Our target was a YubB ferredoxin-like domain-containing protein from Bacteroidota, possibly just one domain of it.

The target sequence: MSEPNSLYVKIKITKEKLDQFFHGKTPPQLPDDNWNAWWDTRKMYSKQALQNIPIYQGESNRHILDEFINDQDFACFEQYDAISQDWIFVSVFFSENYTEILPMLAFLKELAHYQDHDDKGTAIIYDFLWGDGSVMAYLEFSNQQATLKPYTKITEIAPTMLYIANQTLEKAVDSFNRKLEG

The starting 73-residue minibinder: GRVVYLEDLPESARKGAKKIKLNTDYPEEYNRAVAQLRRIIEETPEEDIAESVENFIKRANAYVAMKRAKAAR

Modelled complex:
């Protein structure tokens, strides 16, 4: 039985640019060299070449993200820190299926265009829950682009980055468990 | 539900340790959780084992609770 991987996102972005992104939509994407090189490193039964990148459907990027946040089954947490200008989003129970993961990666790749040139960030989709060490996706945000890295194992992630991701997701787990207790 | 006890922890790592239950109707998840728990115990520095085990059980129980709530809808 497959269990969902967790999603962690932390990027530097001004609130004004983040709001601009949220009011817009993610345009259709075609596989570029980064998409194709990354896809070649994914292991799955009967993998087919990427033809088109699936895109979430919704009235706006805000509405799309709010559907995750408002569904308790995803155990999401979102925060914007005005001092550091960090936008943080996590989902403990995100997905294990690339058909659901690909549109999130497209969503995040579009978000990168709204950062300032020197702003950085990271997004990781990985097996936080069961700890088998697999990484479904790793995005590095730099130069107004989000680049998919070929990582497949958490041992390829800088230990300090992994620690921060784990700690952030643990907060979302604690919040979810507290809600269950009533 | 099934119960996982922390009896394999070194005594120094048992400070503050509590009886922790993994309750699941899903035998495959239970078996995976037990295997991962044993791996955590084997691979984690002795001083961190109790915290790592507790955090893992919290995550596993949150997952089981989410699955139960979803199935009930």

The site brought together the target's N-terminus, a loop carrying Trp130, and a helix bearing Glu170 and Phe176. The binder met it mainly with its second and third helices. Every structure and binding effect you will hear about was predicted; none was measured.

## Ala17Met/Ala65Gly

The Ala17Met/Ala65Gly mutant was predicted to bind more tightly than the start, and became our working design. The contacts did not say why: binder position 17 made no lasting contact, and position 65 only grazed the target's Leu180, before and after.

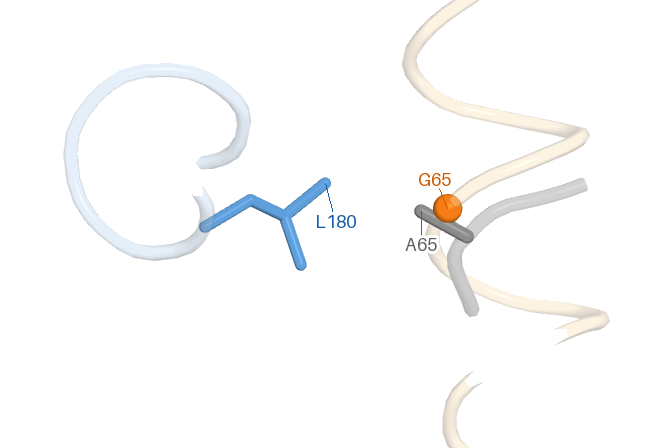
Ala65Gly beside target Leu180, with the old side chain gray, the new one orange and the target's residues blue. Only one of the repeated predictions is pictured each time, with dashes for its possible hydrogen bonds; only those that persist from model to model count as bonds in the text.

## Glu29Pro/Ala35Glu/Gln36Glu

Glu29Pro/Ala35Glu/Gln36Glu reduced predicted binding. Proline removed a like-charge pairing with the target's Glu3, and position 35 stayed out of contact. Position 36, however, traded a hydrogen bond to the backbone of target Trp130 for packing against Trp130 and Gly131. That lost bond may have mattered, as may a proline within a helix.

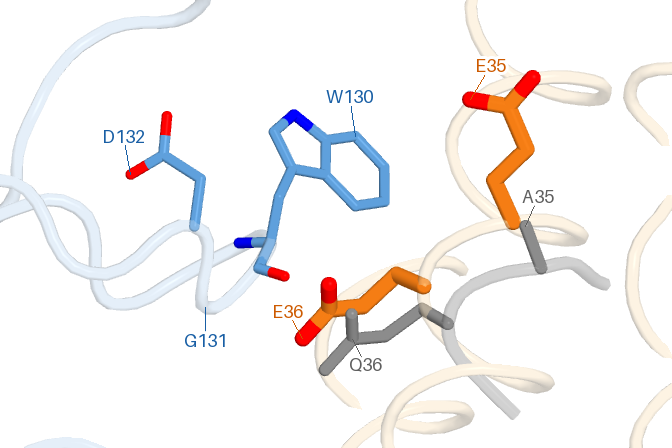
Gln36Glu and Ala35Glu with target Trp130, Gly131 and Asp132.

## Phe56Tyr

With Phe56Tyr, the modelled grip loosened. Either ring lay against the target's Trp130, but the binder's Arg59 lost its hydrogen bond to the backbone of target Leu129. Perhaps the added hydroxyl nudged this arrangement out of place.

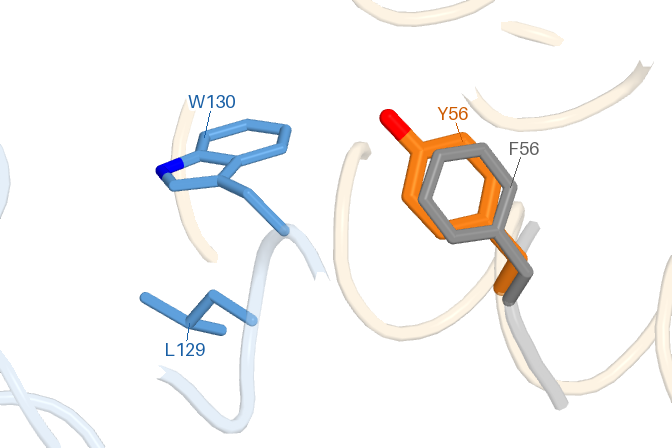
Phe56Tyr with target Leu129 and Trp130.

## Ala69Met

Ala69Met appeared, in the model, to bind about as tightly as the working design. Methionine reached the target's Phe176 and Leu180, where alanine had made no steady contact. Extra hydrophobic contact alone was evidently not enough, and we kept alanine.

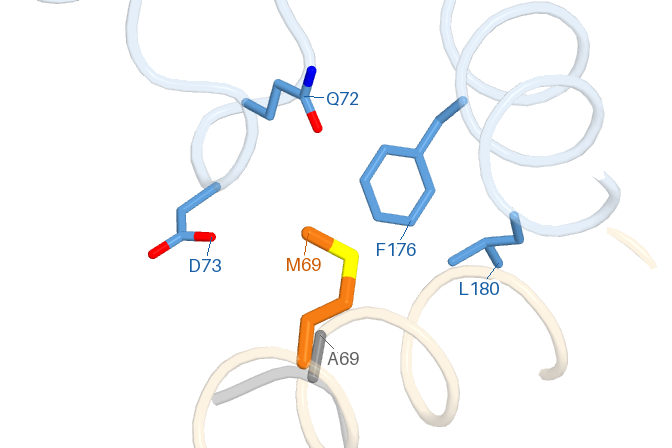
Ala69Met with target Gln72, Asp73, Phe176 and Leu180.

## Glu29Asp/Lys58Gln/Lys70Arg

The Glu29Asp/Lys58Gln/Lys70Arg mutant was expected to bind less tightly. Position 29 still put an acid near the target's Glu3, and position 70 still only brushed its Asp73. Gln58 gained a hydrogen bond to target Asn177 but gave up lysine's salt bridge with Asp174, a plausible cost.

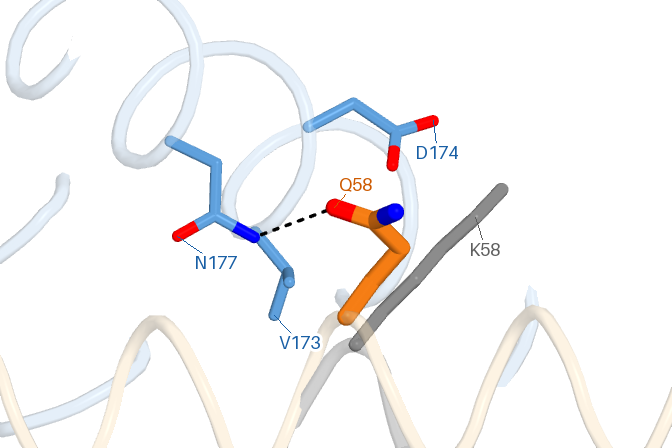
Lys58Gln with target Val173, Asp174 and Asn177.

## Lys58Ala/Tyr63Gln

Lys58Ala/Tyr63Gln cut predicted binding sharply, and the mutant could not be placed reliably. Lys58 had paired with the target's Asp174, while Tyr63 had hydrogen-bonded to its Glu3 and nestled against Phe93 and Trp130. Losing either the charge or the ring could have been responsible.

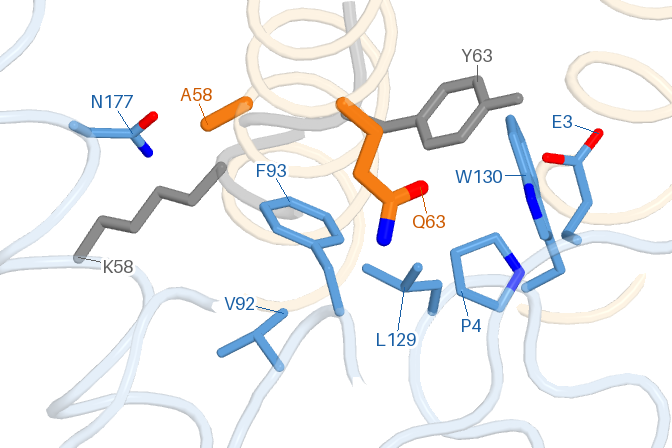
Tyr63Gln and Lys58Ala, laid onto the earlier pose, with target residues including Glu3, Phe93, Trp130 and Asn177.

## Asn31Asp/Ser52Asp/Ala69Met

Once Asn31Asp/Ser52Asp/Ala69Met was made, the predicted grip became far tighter, and this became the working design. Neither aspartate touched the target steadily, while Met69 lay against its Gln72, Phe176 and Leu180. The binder also shifted, bringing its Val3 onto target Leu162 and Tyr163, and its Tyr5 onto Ile154.

That second hydrophobic patch may explain the gain. Since methionine alone had changed little, one or both aspartates presumably contributed indirectly.

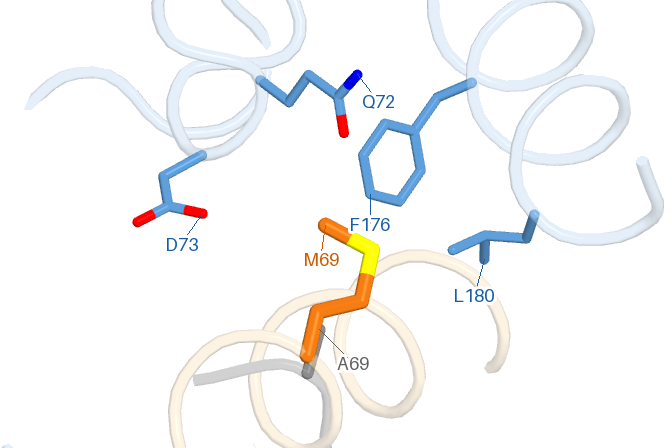
Ala69Met with target Gln72, Asp73, Phe176 and Leu180.

## Asn55Arg/Ala62Lys

With Asn55Arg/Ala62Lys, computed binding was far weaker, and no trustworthy arrangement emerged. Asn55 had rested on the target's Glu170, and Ala62 on its Phe176. Long, charged side chains may not have fitted, though we could not separate their effects.

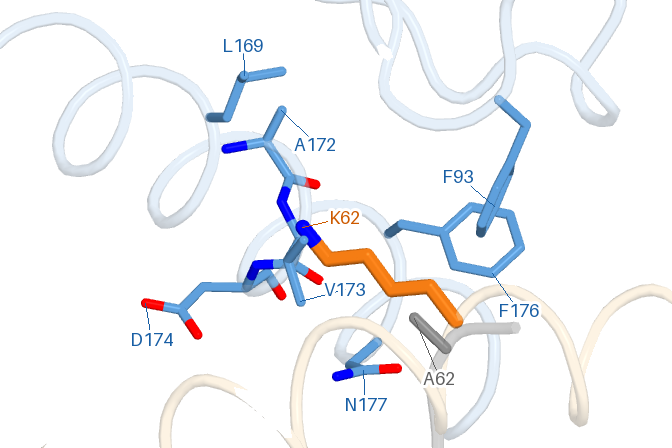
Ala62Lys, laid onto the earlier pose, with target residues including Phe93, Val173 and Phe176.

## Leu9Ile

The Leu9Ile mutant was predicted to bind far less tightly. Neither side chain made steady target contact, yet the binder's Val3 and Tyr5 lost their hold on target Leu162, Tyr163 and Ile154, while its Arg32 and Gln36 returned to Trp130. Isoleucine branches closer to the backbone, which may have reshaped the binder's N-terminal segment.

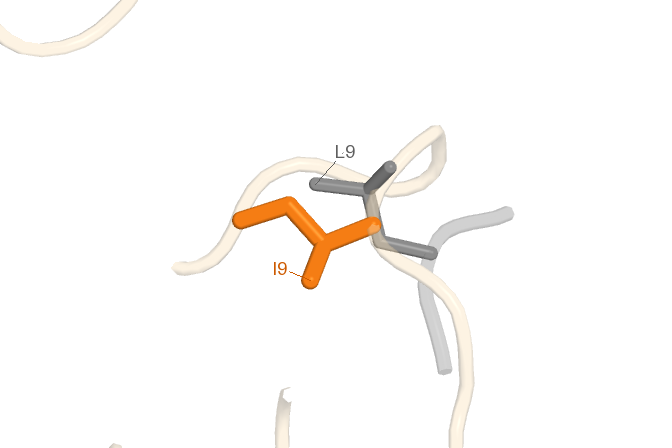
Leu9Ile, with the old binder laid onto the new pose and no target residue close enough to draw.

## Pro45Asp

Pro45Asp improved predicted binding, and we carried it forward. This binder loop position had no steady target contact with either residue, so the interface offered no explanation.

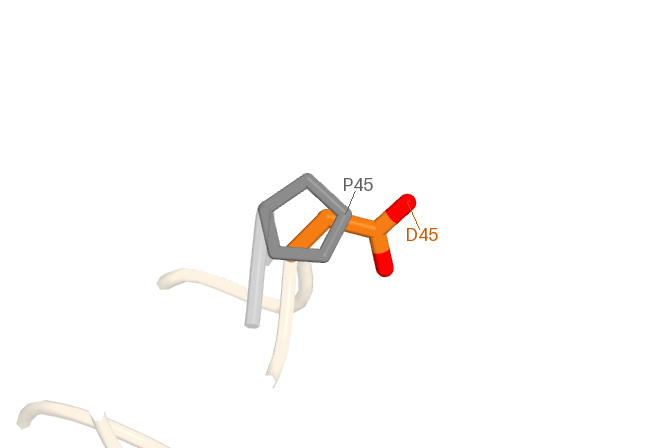
Pro45Asp, with no target residue close enough to draw.

## Ala60Leu

Ala60Leu left the modelled grip much looser. Leucine still met the target's Trp130, and new hydrogen bonds formed to its Asn177, but the binder's Val3 and Tyr5 lost contacts with target Leu162, Tyr163 and Thr155. The extra bulk probably changed how the binder sat.

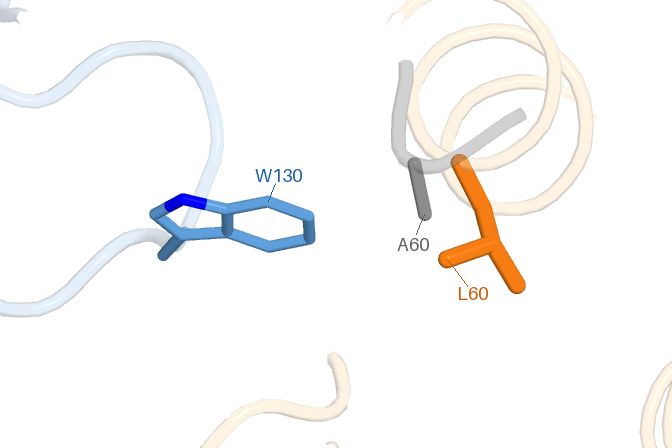
Ala60Leu against target Trp130.

## Arg2Tyr/Arg59His/Lys67Leu

With Arg2Tyr/Arg59His/Lys67Leu, the binder appeared far weaker in the prediction. Tyr2 settled on the target's Tyr163, but Val3 lost that contact, and Leu67 dropped lysine's contact with target Met1.

Arg59 had hydrogen-bonded to the backbones of target Phe128 and Leu129 and formed a salt bridge with Glu170. The shorter, usually neutral histidine kept the Leu129 bond and only hydrogen-bonded to Glu170. That made it a likely contributor, though it was never tested alone.

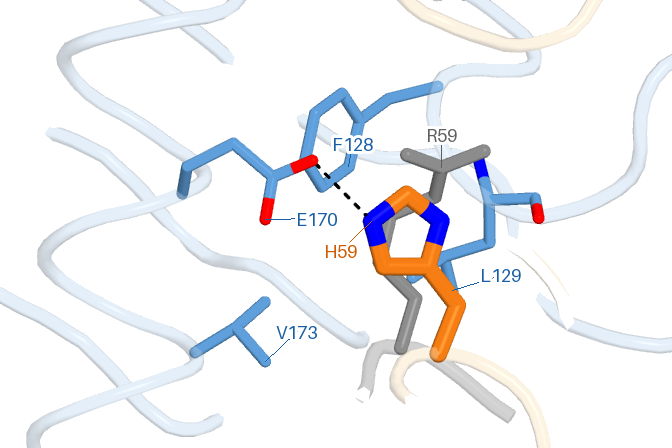
Arg59His with target Phe128, Leu129, Glu170 and Val173.

## Ala60Ile

The Ala60Ile mutant was expected to bind much less tightly. Isoleucine stayed against the target's Trp130, but the binder's Thr24 lost that contact, and its Tyr5 and Tyr63 left target Thr155 and Pro4, respectively. Together with leucine, this suggested there was little room at position 60.

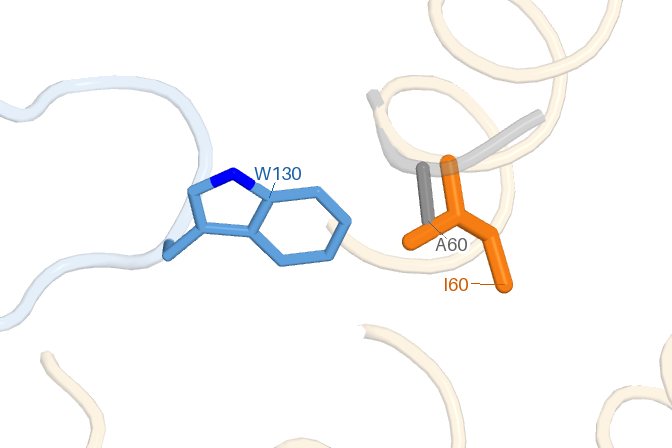
Ala60Ile against target Trp130.

## Arg73Glu

Arg73Glu reduced computed binding. The binder's last residue had formed a salt bridge with the target's Asp73, and glutamate made no lasting contact. Swapping attraction for repulsion was the natural explanation.

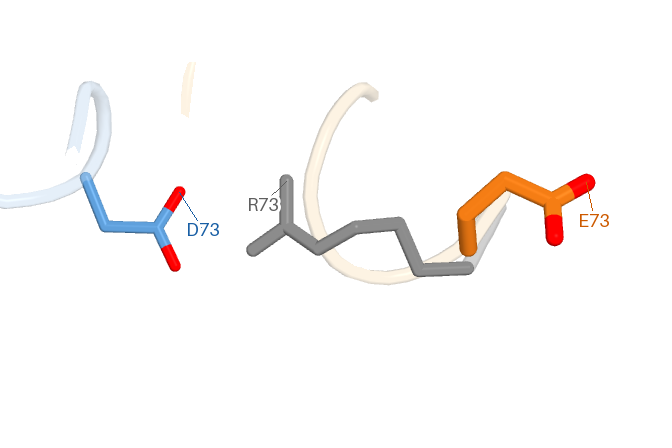
Arg73Glu with target Asp73.

## Arg2Phe/Asn55Asp/Ala62Gln

After Arg2Phe/Asn55Asp/Ala62Gln, the predicted grip was far looser, with no dependable placement. Arg2 had only skimmed the target's Tyr163. Asp55 would have put an acid beside its Glu170, and Gln62 a larger polar group against its Phe176. Any of the three might have contributed.

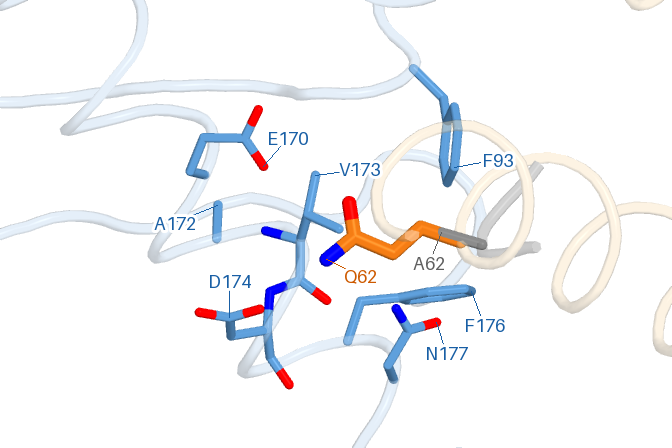
Ala62Gln, laid onto the earlier pose, with target residues including Phe93, Val173 and Phe176.

## Arg2Lys/Tyr63Met

With Arg2Lys/Tyr63Met, modelled binding was far weaker. Lys2 made no steady contact. Met63 touched the target's Glu3, Leu129 and Trp130 but lost tyrosine's contacts with Pro4 and Phe93. The binder shifted, and its Val3 and Tyr5 came off target Leu162, Tyr163 and Ile154. A flexible chain may have been a poor substitute for a broad ring.

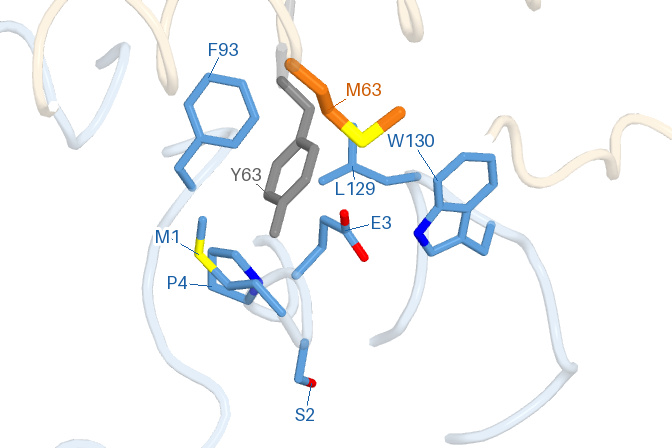
Tyr63Met with target residues including Glu3, Pro4, Phe93, Leu129 and Trp130.

## What this target wanted

The best design carried Ala17Met/Asn31Asp/Pro45Asp/Ser52Asp/Ala65Gly/Ala69Met and was predicted to bind far better than the start, with a confidently modelled interface.

Its sequence: GRVVYLEDLPESARKGMKKIKLNTDYPEEYDRAVAQLRRIIEETDEEDIAEDVENFIKRANAYVGMKRMKAAR

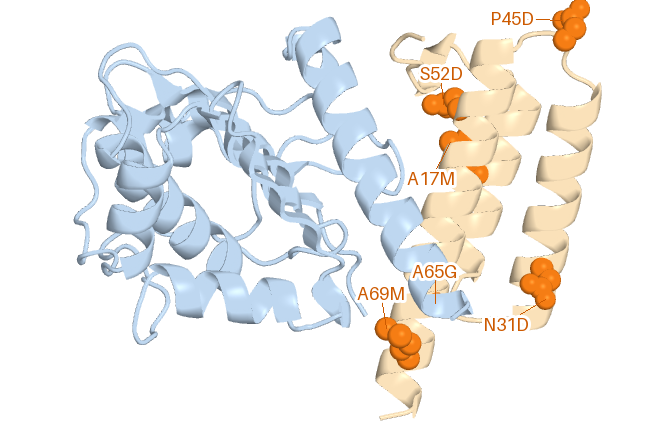
The final complex, with the target pale blue, the binder pale orange and side chains differing from the start as orange spheres.

So what did the predictions favor? Around the target's Trp130, they favored a binder with phenylalanine at 56, a small alanine at 60, and an aromatic Tyr63 reaching across to target Phe93. Against target Phe176, the binder offered Ala62, Met66 and Met69, and its Val3 and Tyr5 covered the patch around target Ile154, Leu162 and Tyr163.

Positive charges suited the target's acids: the binder's Lys21 met Glu3 and Asp132, Arg59 met Glu170, and Arg73 met Asp73.

The predictions argued against bulk at binder position 60, a hydroxyl at 56, an acid at 73, and isoleucine at 9, even though that position lay outside the interface. Replacing Asn55, Lys58, Arg59, Ala62 or Tyr63 also looked risky, but those were only ever changed alongside other residues.